Substitutions in a minibinder for ribonuclease P protein

The target is the ribonuclease P protein component from the Terrabacteria group.

Target sequence: MLVLYIAPNELEGTRVGITVSRRVGNAVVRNRVRRRLREALRARFSHLSPGSDVLVVARPASAQATWAELNAALDTLLQRAGATQGV

Starting binder, 82 residues: QQLLNPPGRIVVLPDDDADAVEGDGDEDIYAGNIRTFYELTLNRYRRIVEHPELVVGAPPSKIPKIAKFLLKLVKKARAALQ

This is the structural model for those sequences.
Amino acid sequence: MLVLYIAPNELEGTRVGITVSRRVGNAVVRNRVRRRLREALRARFSHLSPGSDVLVVARPASAQATWAELNAALDTLLQRAGATQGV
Amino acid sequence: QQLLNPPGRIVVLPDDDADAVEGDGDEDIYAGNIRTFYELTLNRYRRIVEHPELVVGAPPSKIPKIAKFLLKLVKKARAALQ
């Protein structure tokens, strides 16, 4: 449901960007997905390694995701990337 | 050069079995600061082009598609800054 792109930057802070595929739905659906994903990333921002650029792409399945599913997917991707410490 | 312990990795992780790249530039960009999004995406694109050997989570055969997708996002973000 998500694709994660992450790389270190040479900066002091972490930056996060979001894109939503037009296949996710109409503008109302895409804005809802964007807001939820932004909040999920914001909740994890303090746990991200400093100096990381993070780009998240929301794929069509994200339109059907529950809040719990969205957060679990994001946690899995961030842990695989070595970008967070748990919880 | 420091290939043994590079200071950073470029990580691309799809969340399912589909290709890591969606479409050819039909994504909406959602960022509080479009300039920040432009710089973030440009940095990612440059790192993948310059250091394809550091990409993790995608096979080498998909790296050109990833780079092409990121470049389209860079161009879209740049146009939004105009």
């Amino acid at each position: 449901m998500l694709v994660l792109y992450i790389a270190p930057n040479e900066l002091e802070g972490t930056r996060v960007g979001i894109t939503v595929s037009r296949r996710v739905g109409n503008a109302v659906v895409r804005n809802r997905v964007r807001r939820r994903l932004r909040e999920a990333l914001r909740a994890r921002f303090s746990h991200l390694s400093p100096g990381s650029d993070v780009l998240v792409v929301a794929r069509p399945a994200s339109a059907q995701a529950t809040w719990a599913e969205l957060n679990a997917a994001l946690d899995t991707l961030l842990q695989r990337a070595g970008a967070t410490q748990g919880v | 050069q420091q290939l043994l312990n590079p200071p950073g990795r470029i990580v691309v992780l799809p969340d399912d079995d589909a290709d890591a790249v969606e479409g050819d530039g039909d994504e909406d960009i959602y960022a509080g600061n479009i300039r920040t999004f432009y710089e973030l995406t440009l940095n990612r694109y440059r790192r993948i082009v310059e250091h394809p050997e550091l990409v993790v989570g995608a096979p080498p055969s998909k790296i050109p598609k990833i780079a092409k997708f990121l470049l389209k996002l860079v161009k879209k973000a740049r146009a939004a800054l105009q």

All structures and binding effects here are computed, not measured.

1. The first candidate changes the binder by p.Leu13Trp+p.Val21Ile+p.Gly23Tyr. Leu13, in the binder's strand, pairs backbones with target Leu4 and packs against Leu77, Arg80 and Ala81. In a binder loop, Val21 grazes target Tyr5 and Gly23 has no lasting contact. Should this raise or lower binding? Prediction: Lower it sharply, most likely. No reliable complex emerges. Tryptophan may be too bulky beside the target's helix, though any of the changes could be responsible. The starting binder remains the parent sequence, the best so far.

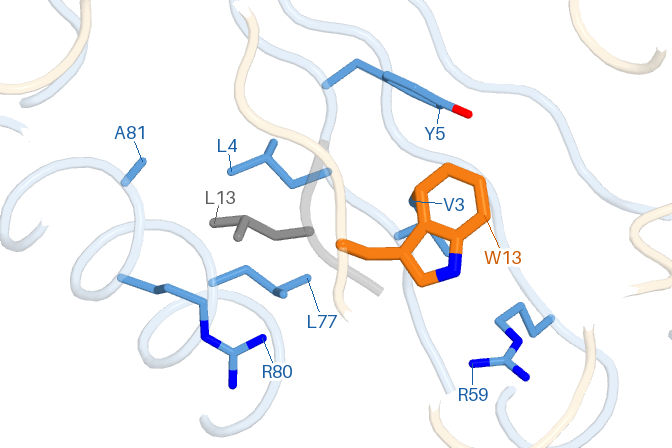
Position 13 in p.Leu13Trp, with the old side chain gray, the new one orange, and target residues including Leu4, Leu77, Arg80 and Ala81 blue. Only one of the repeated predictions is pictured each time, with dashes for its possible hydrogen bonds; the text follows the consensus of the predictions, so the two can differ.

2. The substitution p.Thr41Leu alters a residue in the binder's first helix that only brushes target Leu55. Does this candidate hold onto the target as well as before? Prediction: No, it holds on far less well. The model cannot place it with confidence, and the parent stays. So faint an original contact does not explain the loss.

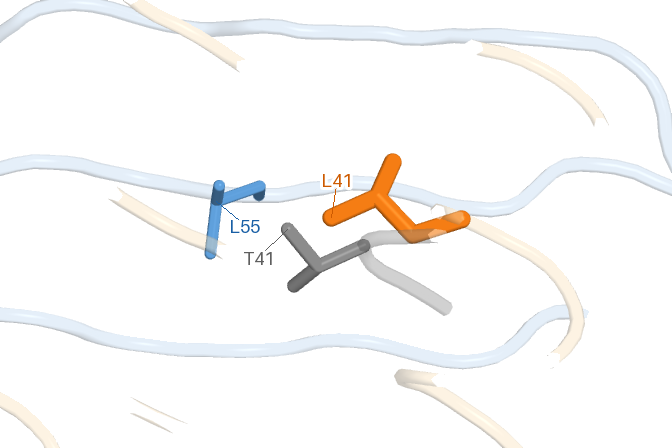
The site of p.Thr41Leu, with target Leu55.

3. Next comes p.Asp15Ala+p.Glu22Pro+p.Asp28Glu, all in binder loops. Asp15 hydrogen-bonds to target Met1 and Leu2, Glu22 grazes target Arg59, and Asp28 pairs backbones with target Val20 and forms salt bridges with Arg22 and Arg30. Does this tend to improve or spoil binding? Prediction: It spoils it badly. No dependable pose appears, and the parent stands. Proline restricts the backbone and might distort the loop, but its effect is not isolated.

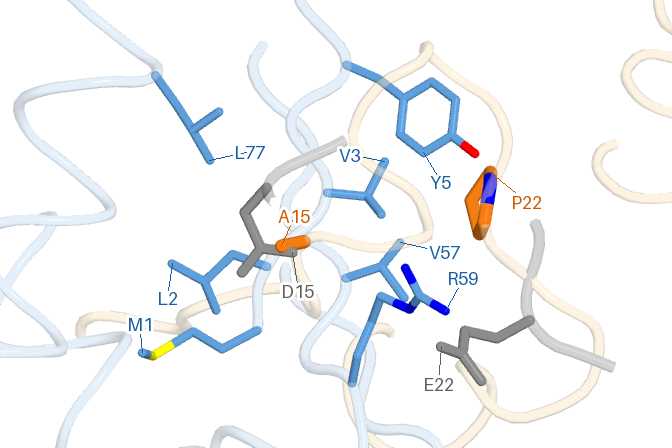
The p.Asp15Ala and p.Glu22Pro sites, with the candidate laid onto the parent's pose near target Met1, Leu2 and Arg59.

4. Consider p.Val11Thr+p.Asp15Ala+p.Ile29Leu. Strand residue Val11 pairs backbones with target Ile6 and packs against it and Ala81. Asp15 bonds to the target's first residues, and loop residue Ile29 skims target Ile18 and Thr19. In the model, does the complex tighten or loosen? Prediction: It tightens, and this becomes the parent sequence. Thr11 keeps the strand pairing, Leu29 packs against target Thr19, and binder Glu27 gains a hydrogen bond to target Ser21. Better loop seating may outweigh the bonds lost with Asp15, which is evidently dispensable here.

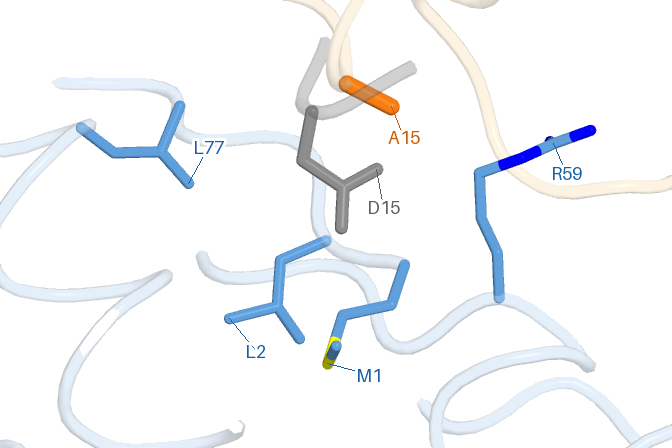
The site of p.Asp15Ala, with target Met1, Leu2, Arg59 and Leu77.

5. In p.Glu22Pro+p.Tyr30Phe+p.Leu40Ile, Glu22 starts with a backbone hydrogen bond to target Arg59. Loop residue Tyr30 lies against target Ile18, Val20 and Arg34, and helix residue Leu40 against target Arg15 and Asp53. Relative to the parent sequence, is binding expected to rise or fall? Prediction: Fall, most likely, so the parent stays. Pro22 meets target Tyr5, Phe30 shifts toward Arg34 and Arg38, and Ile40 adds Val16. Binder Val21, Asp24 and Glu27 lose hydrogen bonds, which suggests a disturbed loop, perhaps from the proline.

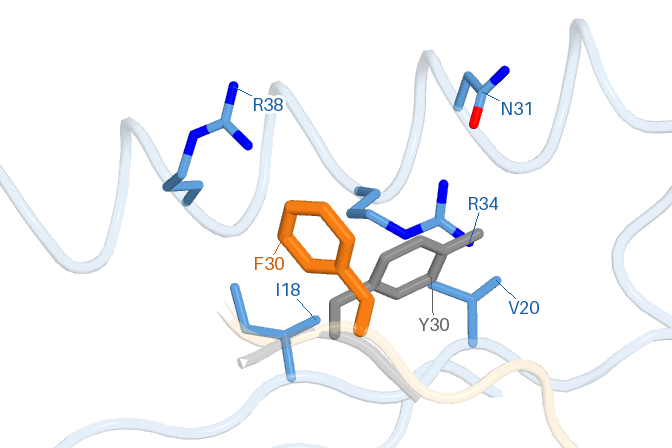
The site of p.Tyr30Phe, with target Ile18, Val20, Arg34 and Arg38.

6. The substitution p.Arg44Leu replaces a residue of the first helix that leans on target Tyr5 and hydrogen-bonds to the backbone of Asp53. Does the candidate grip as well as its parent? Prediction: Yes, and even better, so it is carried forward. Leu44 packs against target Tyr5, Ala7 and Leu55, and binder Asn43 gains a bond to the backbone of target Pro8. This largely nonpolar patch on the target's sheet probably suits a fairly long hydrophobic side chain better than a charged one.

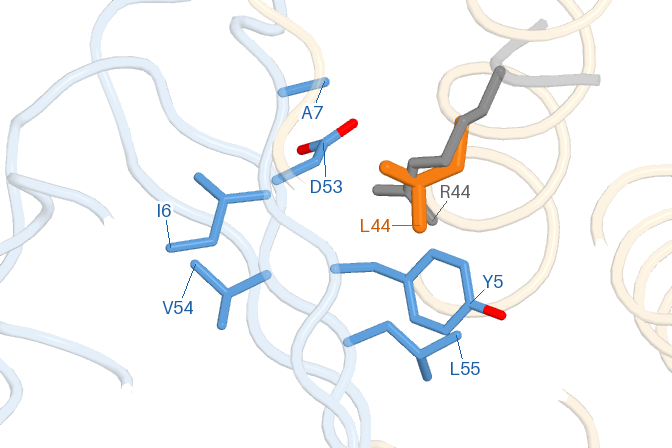
The site of p.Arg44Leu, with target Tyr5, Ala7, Asp53 and Leu55.

7. Now take p.Ala15Val+p.Glu39Asp+p.Leu44Val. Ala15 has no lasting contact, helix residue Glu39 forms a salt bridge with target Arg15, and Leu44 covers target Tyr5, Ala7 and Leu55. Would you expect these to help or harm binding? Prediction: They harm it greatly. No trustworthy complex forms, and the parent is kept. Aspartate and valine preserve charge and hydrophobicity at 39 and 44, but both are shorter and less favorable in helices, so they may fail to reach their partners.

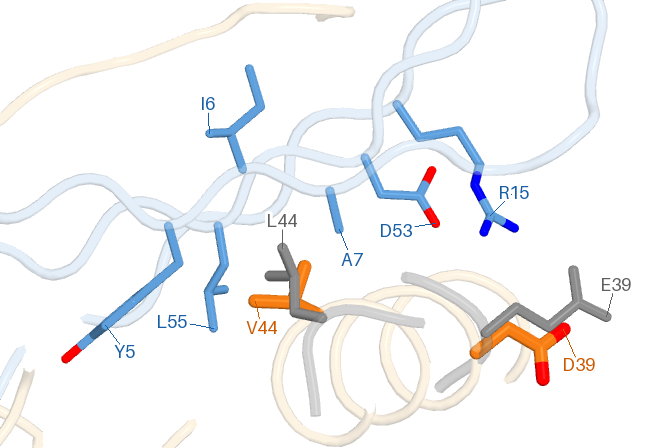
The p.Leu44Val and p.Glu39Asp sites, with target Tyr5, Ala7, Arg15 and Leu55.

8. With p.Ala20Val+p.Glu39Tyr+p.Leu40Phe, the changes fall on loop residue Ala20, which brushes target Val3 and Arg59, on Glu39, the partner of target Arg15, and on Leu40, which contacts target Arg15, Val16, Asp53 and Leu55. Is the modelled complex tighter or looser? Prediction: Much looser, and the parent stays. Binder Val20 gains a backbone bond to target Tyr5 and Phe40 reaches Gly17 and Val54, but Tyr39 hardly meets Arg15. The lost salt bridge is a plausible cause, as is crowding, since binder Leu44 leaves target Tyr5.

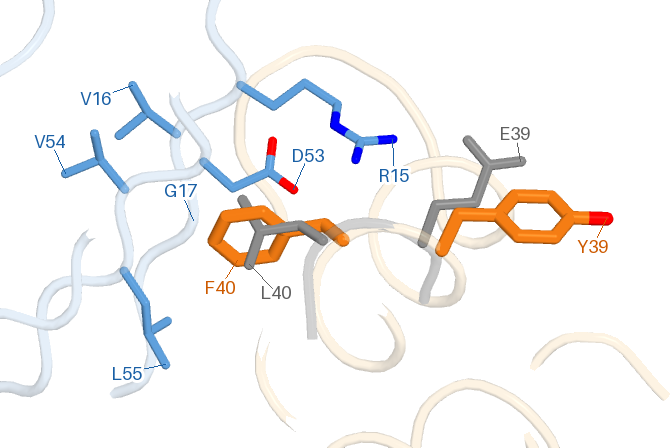
The p.Leu40Phe and p.Glu39Tyr sites, with target Arg15, Gly17, Asp53 and Leu55.

9. The next candidate is p.Ala15Ile+p.Tyr30Leu+p.Asn43Ala. Ala15 lacks a steady partner, Tyr30 pairs backbones with target Ile18 and rests on Arg34, and helix residue Asn43 hydrogen-bonds to target Pro8 and Asp53. Should binding go up or down? Prediction: Down, most likely, leaving the parent in place. Ile15 finds target Ala73 and Leu77, but Leu30 trades the Ile18 pairing for a backbone bond to Arg34, and Ala43 loses its hydrogen bonds. The new packing may not repay these polar losses.

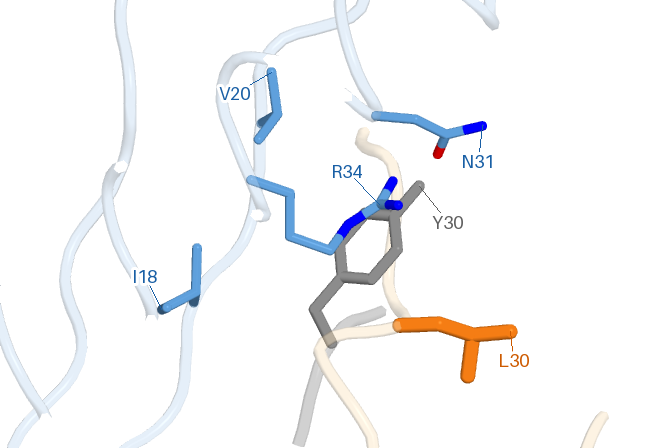
The site of p.Tyr30Leu, with target Ile18, Val20 and Arg34.

10. In p.Pro14Ala+p.Phe37Tyr+p.Leu70Pro, strand residue Pro14 grazes target Val3, Phe37 in the first helix rests on target Gly17 and Leu55, and Leu70 in the second helix on target Tyr5. Does this candidate hold on as well as before? Prediction: No, less well, and it is set aside. Ala14 packs against target Val3, Tyr37 exchanges Leu55 for a hydrogen bond to Thr19, and Pro70 still meets Tyr5. The contacts reveal little damage, but proline may strain the binder's second helix.

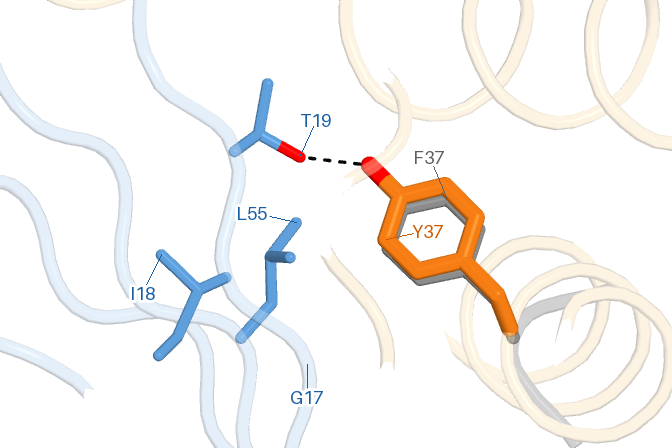
The site of p.Phe37Tyr, with target Gly17, Thr19 and Leu55.

11. On its own, p.Asp28Glu lengthens a loop residue that has a backbone bond to target Thr19 and a salt bridge with Arg30. Does that tend to improve or spoil binding? Prediction: It seems to do neither, and the parent is retained. Glu28 keeps the salt bridge while its backbone pairs with target Val20. Either acid can apparently reach the flexible side chain of target Arg30.

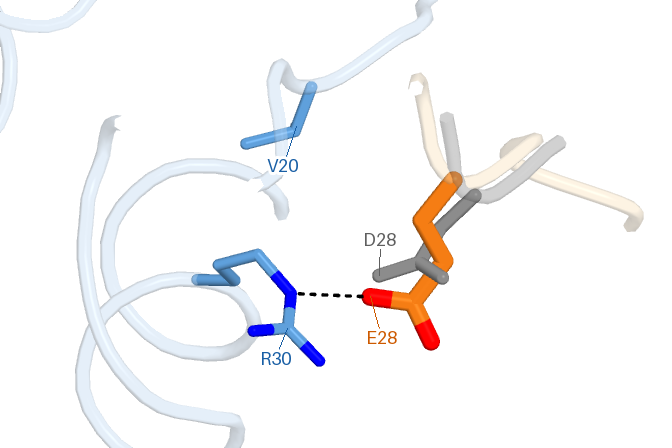
The site of p.Asp28Glu, with target Val20 and Arg30.

12. Consider p.Pro14Gly+p.Asn43His+p.Ile48Val. Pro14 skims target Val3, Asn43 bonds to target Pro8 and Asp53, and helix residue Ile48 has no regular target contact. Does the computed complex tighten or loosen? Prediction: Neither; it is about the same, so the parent stays. His43 preserves both hydrogen bonds and adds contact with target Asn9, while Gly14 and Val48 contribute little. Histidine can probably fill asparagine's polar role.

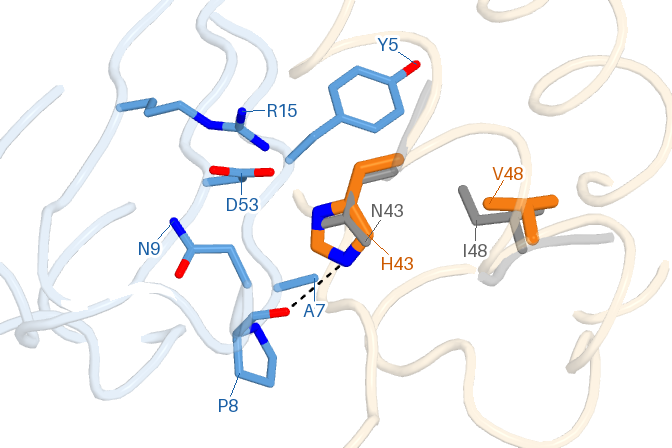
The p.Asn43His and p.Ile48Val sites, with target Pro8, Asn9 and Asp53.

13. With p.Glu27Asp+p.Phe37Asn+p.Leu40Ile, the residues replaced are Glu27, in a loop just touching target Thr19, Phe37, on target Gly17 and Leu55, and Leu40, on target Arg15, Val16, Asp53 and Leu55. Would this raise or lower binding? Prediction: Neither; it likely leaves binding much as it is, and the parent continues. Asp27 and Asn37 make only glancing contacts, and Ile40 keeps its partners except Leu55. The ring at 37 may matter less than its packing suggests.

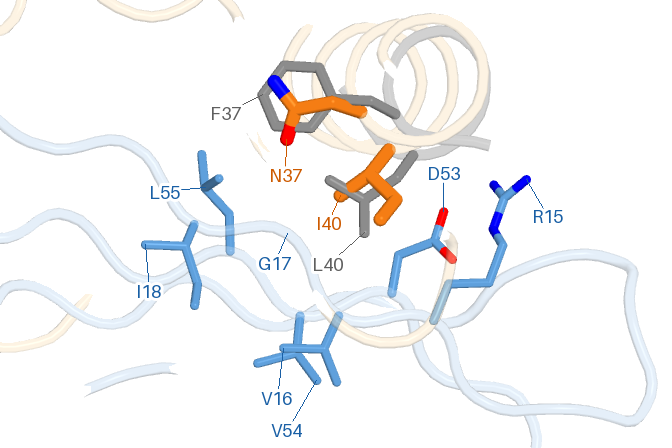
The p.Leu40Ile and p.Phe37Asn sites, with target Arg15, Val16, Gly17, Asp53 and Leu55.

14. The single substitution p.Phe37Leu removes the ring that lies on target Gly17 and Leu55. Does the candidate keep its hold? Prediction: Yes, about as well, and the parent is unchanged. Leu37 has no lasting contact, while binder Arg9 and Thr11 gain hydrogen bonds to target Thr84 and Gln85. Either the ring adds little or these distant gains offset its loss.

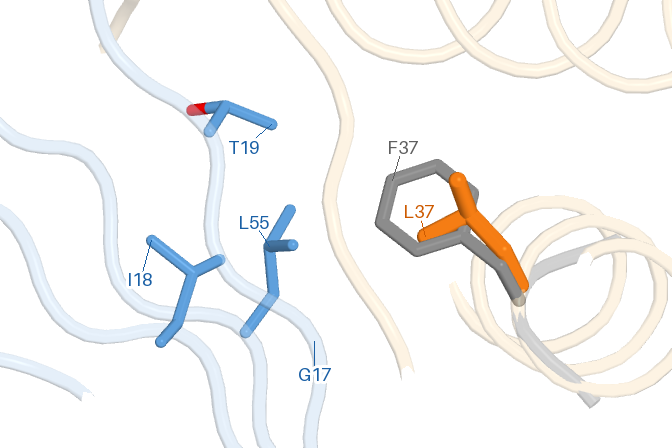
The site of p.Phe37Leu, with target Gly17, Thr19 and Leu55.

15. Next is p.Asp17Ser+p.Glu39Phe+p.Leu44Glu. Loop residue Asp17 and helix residue Glu39 form salt bridges with target Arg59 and Arg15, respectively, and Leu44 sits on target Tyr5, Ala7 and Leu55. Is binding likely to benefit or suffer? Prediction: It suffers severely. The model finds no convincing arrangement, and the parent stays. Removing both acids and putting a charge on a nonpolar patch near target Asp53 could each contribute.

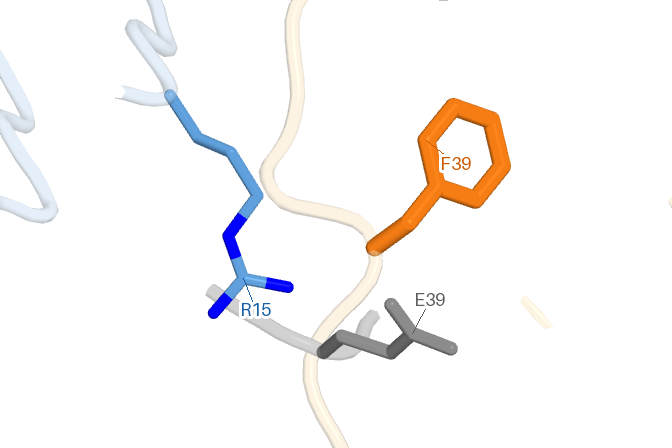
The site of p.Glu39Phe, with target Arg15.

16. In p.Ala15Asp+p.Asp28Glu+p.Phe37Met, Ala15 begins without a steady contact, Asp28 engages target Thr19 and Arg30, and Phe37 covers target Gly17 and Leu55. In the model, does this tighten or loosen the complex? Prediction: It loosens it greatly, and the candidate is dropped. The binder adopts a different pose, with Asp15 bridging to target Arg22, Arg30 and Arg34 while Glu28 and Met37 lose contact. The arginine cluster may attract the added acid, although the starting binder carries Asp15 without this shift.

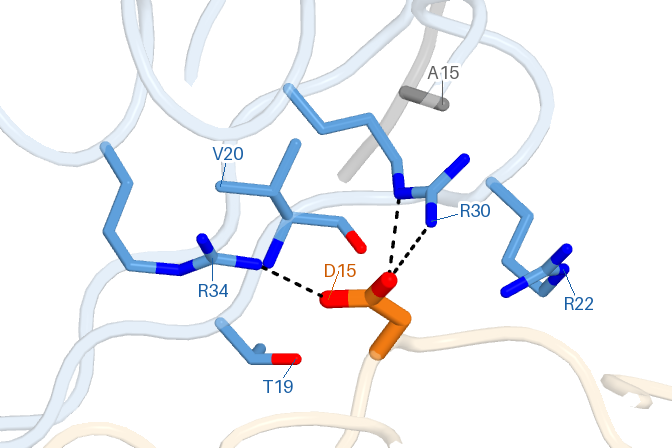
The site of p.Ala15Asp, with the parent laid onto the candidate's pose near target Arg22, Arg30 and Arg34.

17. Now take p.Pro14Ala+p.Asp28Glu+p.Leu40Ile. Pro14 brushes target Val3, Asp28 bonds to target Thr19 and Arg30, and Leu40 packs against target Arg15, Val16, Asp53 and Leu55. Against the parent, should binding rise or fall? Prediction: Rise, most likely, making this the new parent sequence. Ala14 gains a backbone bond to target Arg80, Glu28 keeps the old bonds and adds pairing with Val20, and Ile40 gives up Leu55. Better backbone fit may explain the gain, but the credit belongs to the combination, as p.Asp28Glu alone makes little difference.

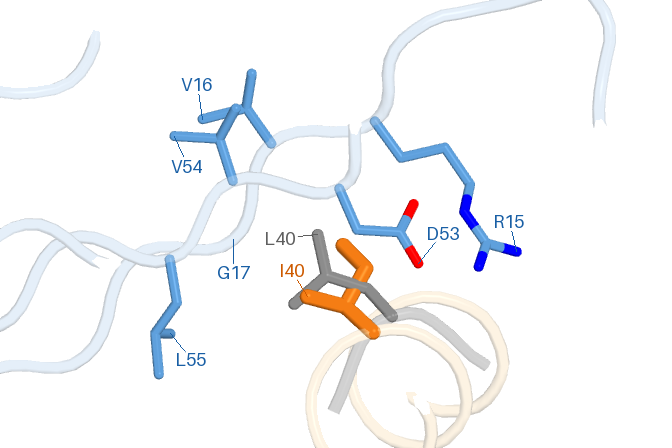
The site of p.Leu40Ile, with target Arg15, Val16, Asp53 and Leu55.

18. The substitution p.Phe37Leu returns in this parent, where Phe37 rests on target Thr19 and Leu55. Does the candidate hold on as well as before? Prediction: Yes, just about as well, and the parent remains. Leu37 packs against target Gly17 and Thr19, and binder Leu73 also reaches Thr19. Again, an aromatic ring appears unnecessary here.

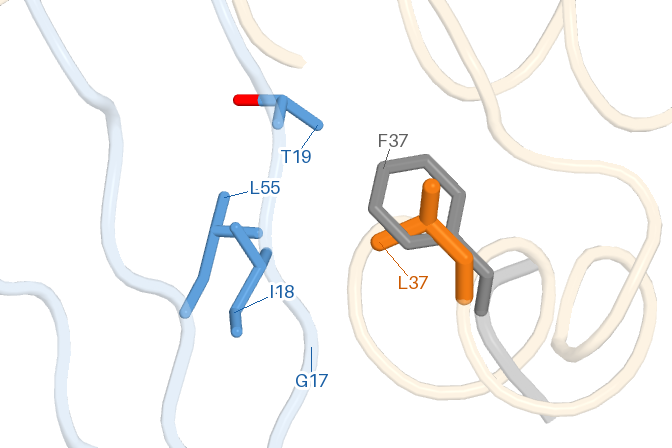
The site of p.Phe37Leu, with target Gly17, Ile18, Thr19 and Leu55.

19. With p.Leu44Met, a flexible chain replaces the leucine lying on target Tyr5 and Leu55. Does this tend to improve or spoil binding? Prediction: It seems to do neither, so leucine stays. Met44 keeps those partners and extends to target Ile6, Asp53 and Val54. Both side chains probably cover the nonpolar patch adequately, so wider contact brings no clear advantage.

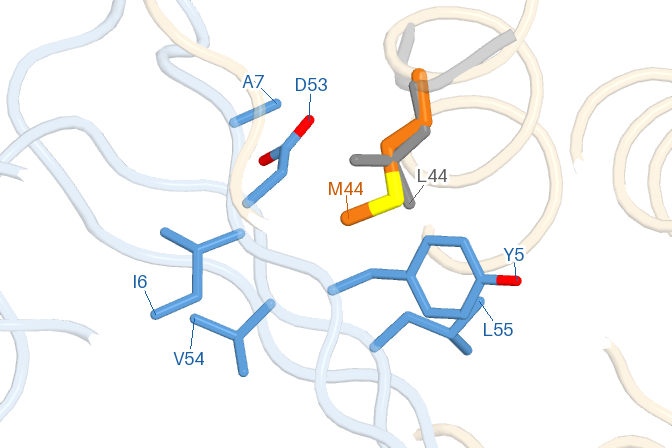
The site of p.Leu44Met, with target Tyr5, Ile6, Asp53, Val54 and Leu55.

The best design overall is candidate 17, which carries p.Val11Thr+p.Pro14Ala+p.Asp15Ala+p.Asp28Glu+p.Ile29Leu+p.Leu40Ile+p.Arg44Leu. Its interface is confidently modelled, and it is predicted to bind far better than the starting binder.

Final sequence: QQLLNPPGRITVLAADDADAVEGDGDEELYAGNIRTFYEITLNLYRRIVEHPELVVGAPPSKIPKIAKFLLKLVKKARAALQ

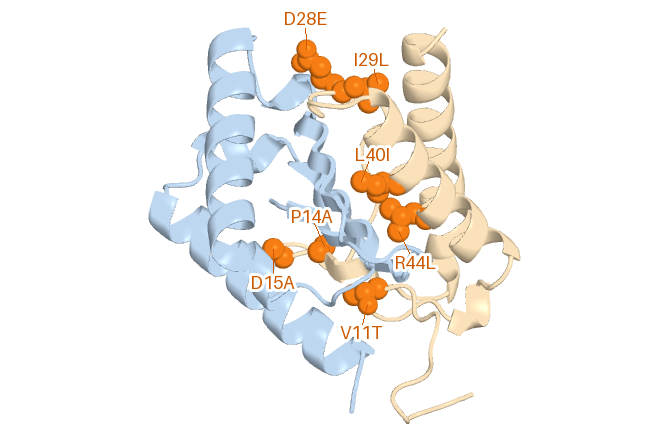
The whole final complex, with the target pale blue, the binder pale orange, and side chains that differ from the start as orange spheres.

For this target, the predictions favor a binder that pairs backbones along both edges of the target's sheet and covers the face between them. Binder Thr11, Leu13 and Ala15 follow target Ile6, Leu4 and Leu2, with Leu13 also tucked against the target's helix. At the other edge, binder Glu28 pairs with target Val20, and acids at 24, 26 and 28 meet target Arg23, Arg22 and Arg30.

On the face, the predictions favor leucine or methionine at binder position 44, the only site where a lone substitution gives a gain, with binder Ile66, Phe69 and Leu70 also gathered around target Tyr5. They favor leucine or isoleucine at 40, a hydrogen-bonding side chain at 43 for target Pro8 and Asp53, and glutamate at 39 for target Arg15. Every candidate replacing Glu39 fares far worse, though always alongside other changes. Position 37 is more forgiving.

The clearest substitution to avoid is p.Thr41Leu. On weaker evidence from combined changes, the predictions also disfavor proline at binder positions 22 and 70, tryptophan at 13, replacing Tyr30, and valine or glutamate at 44.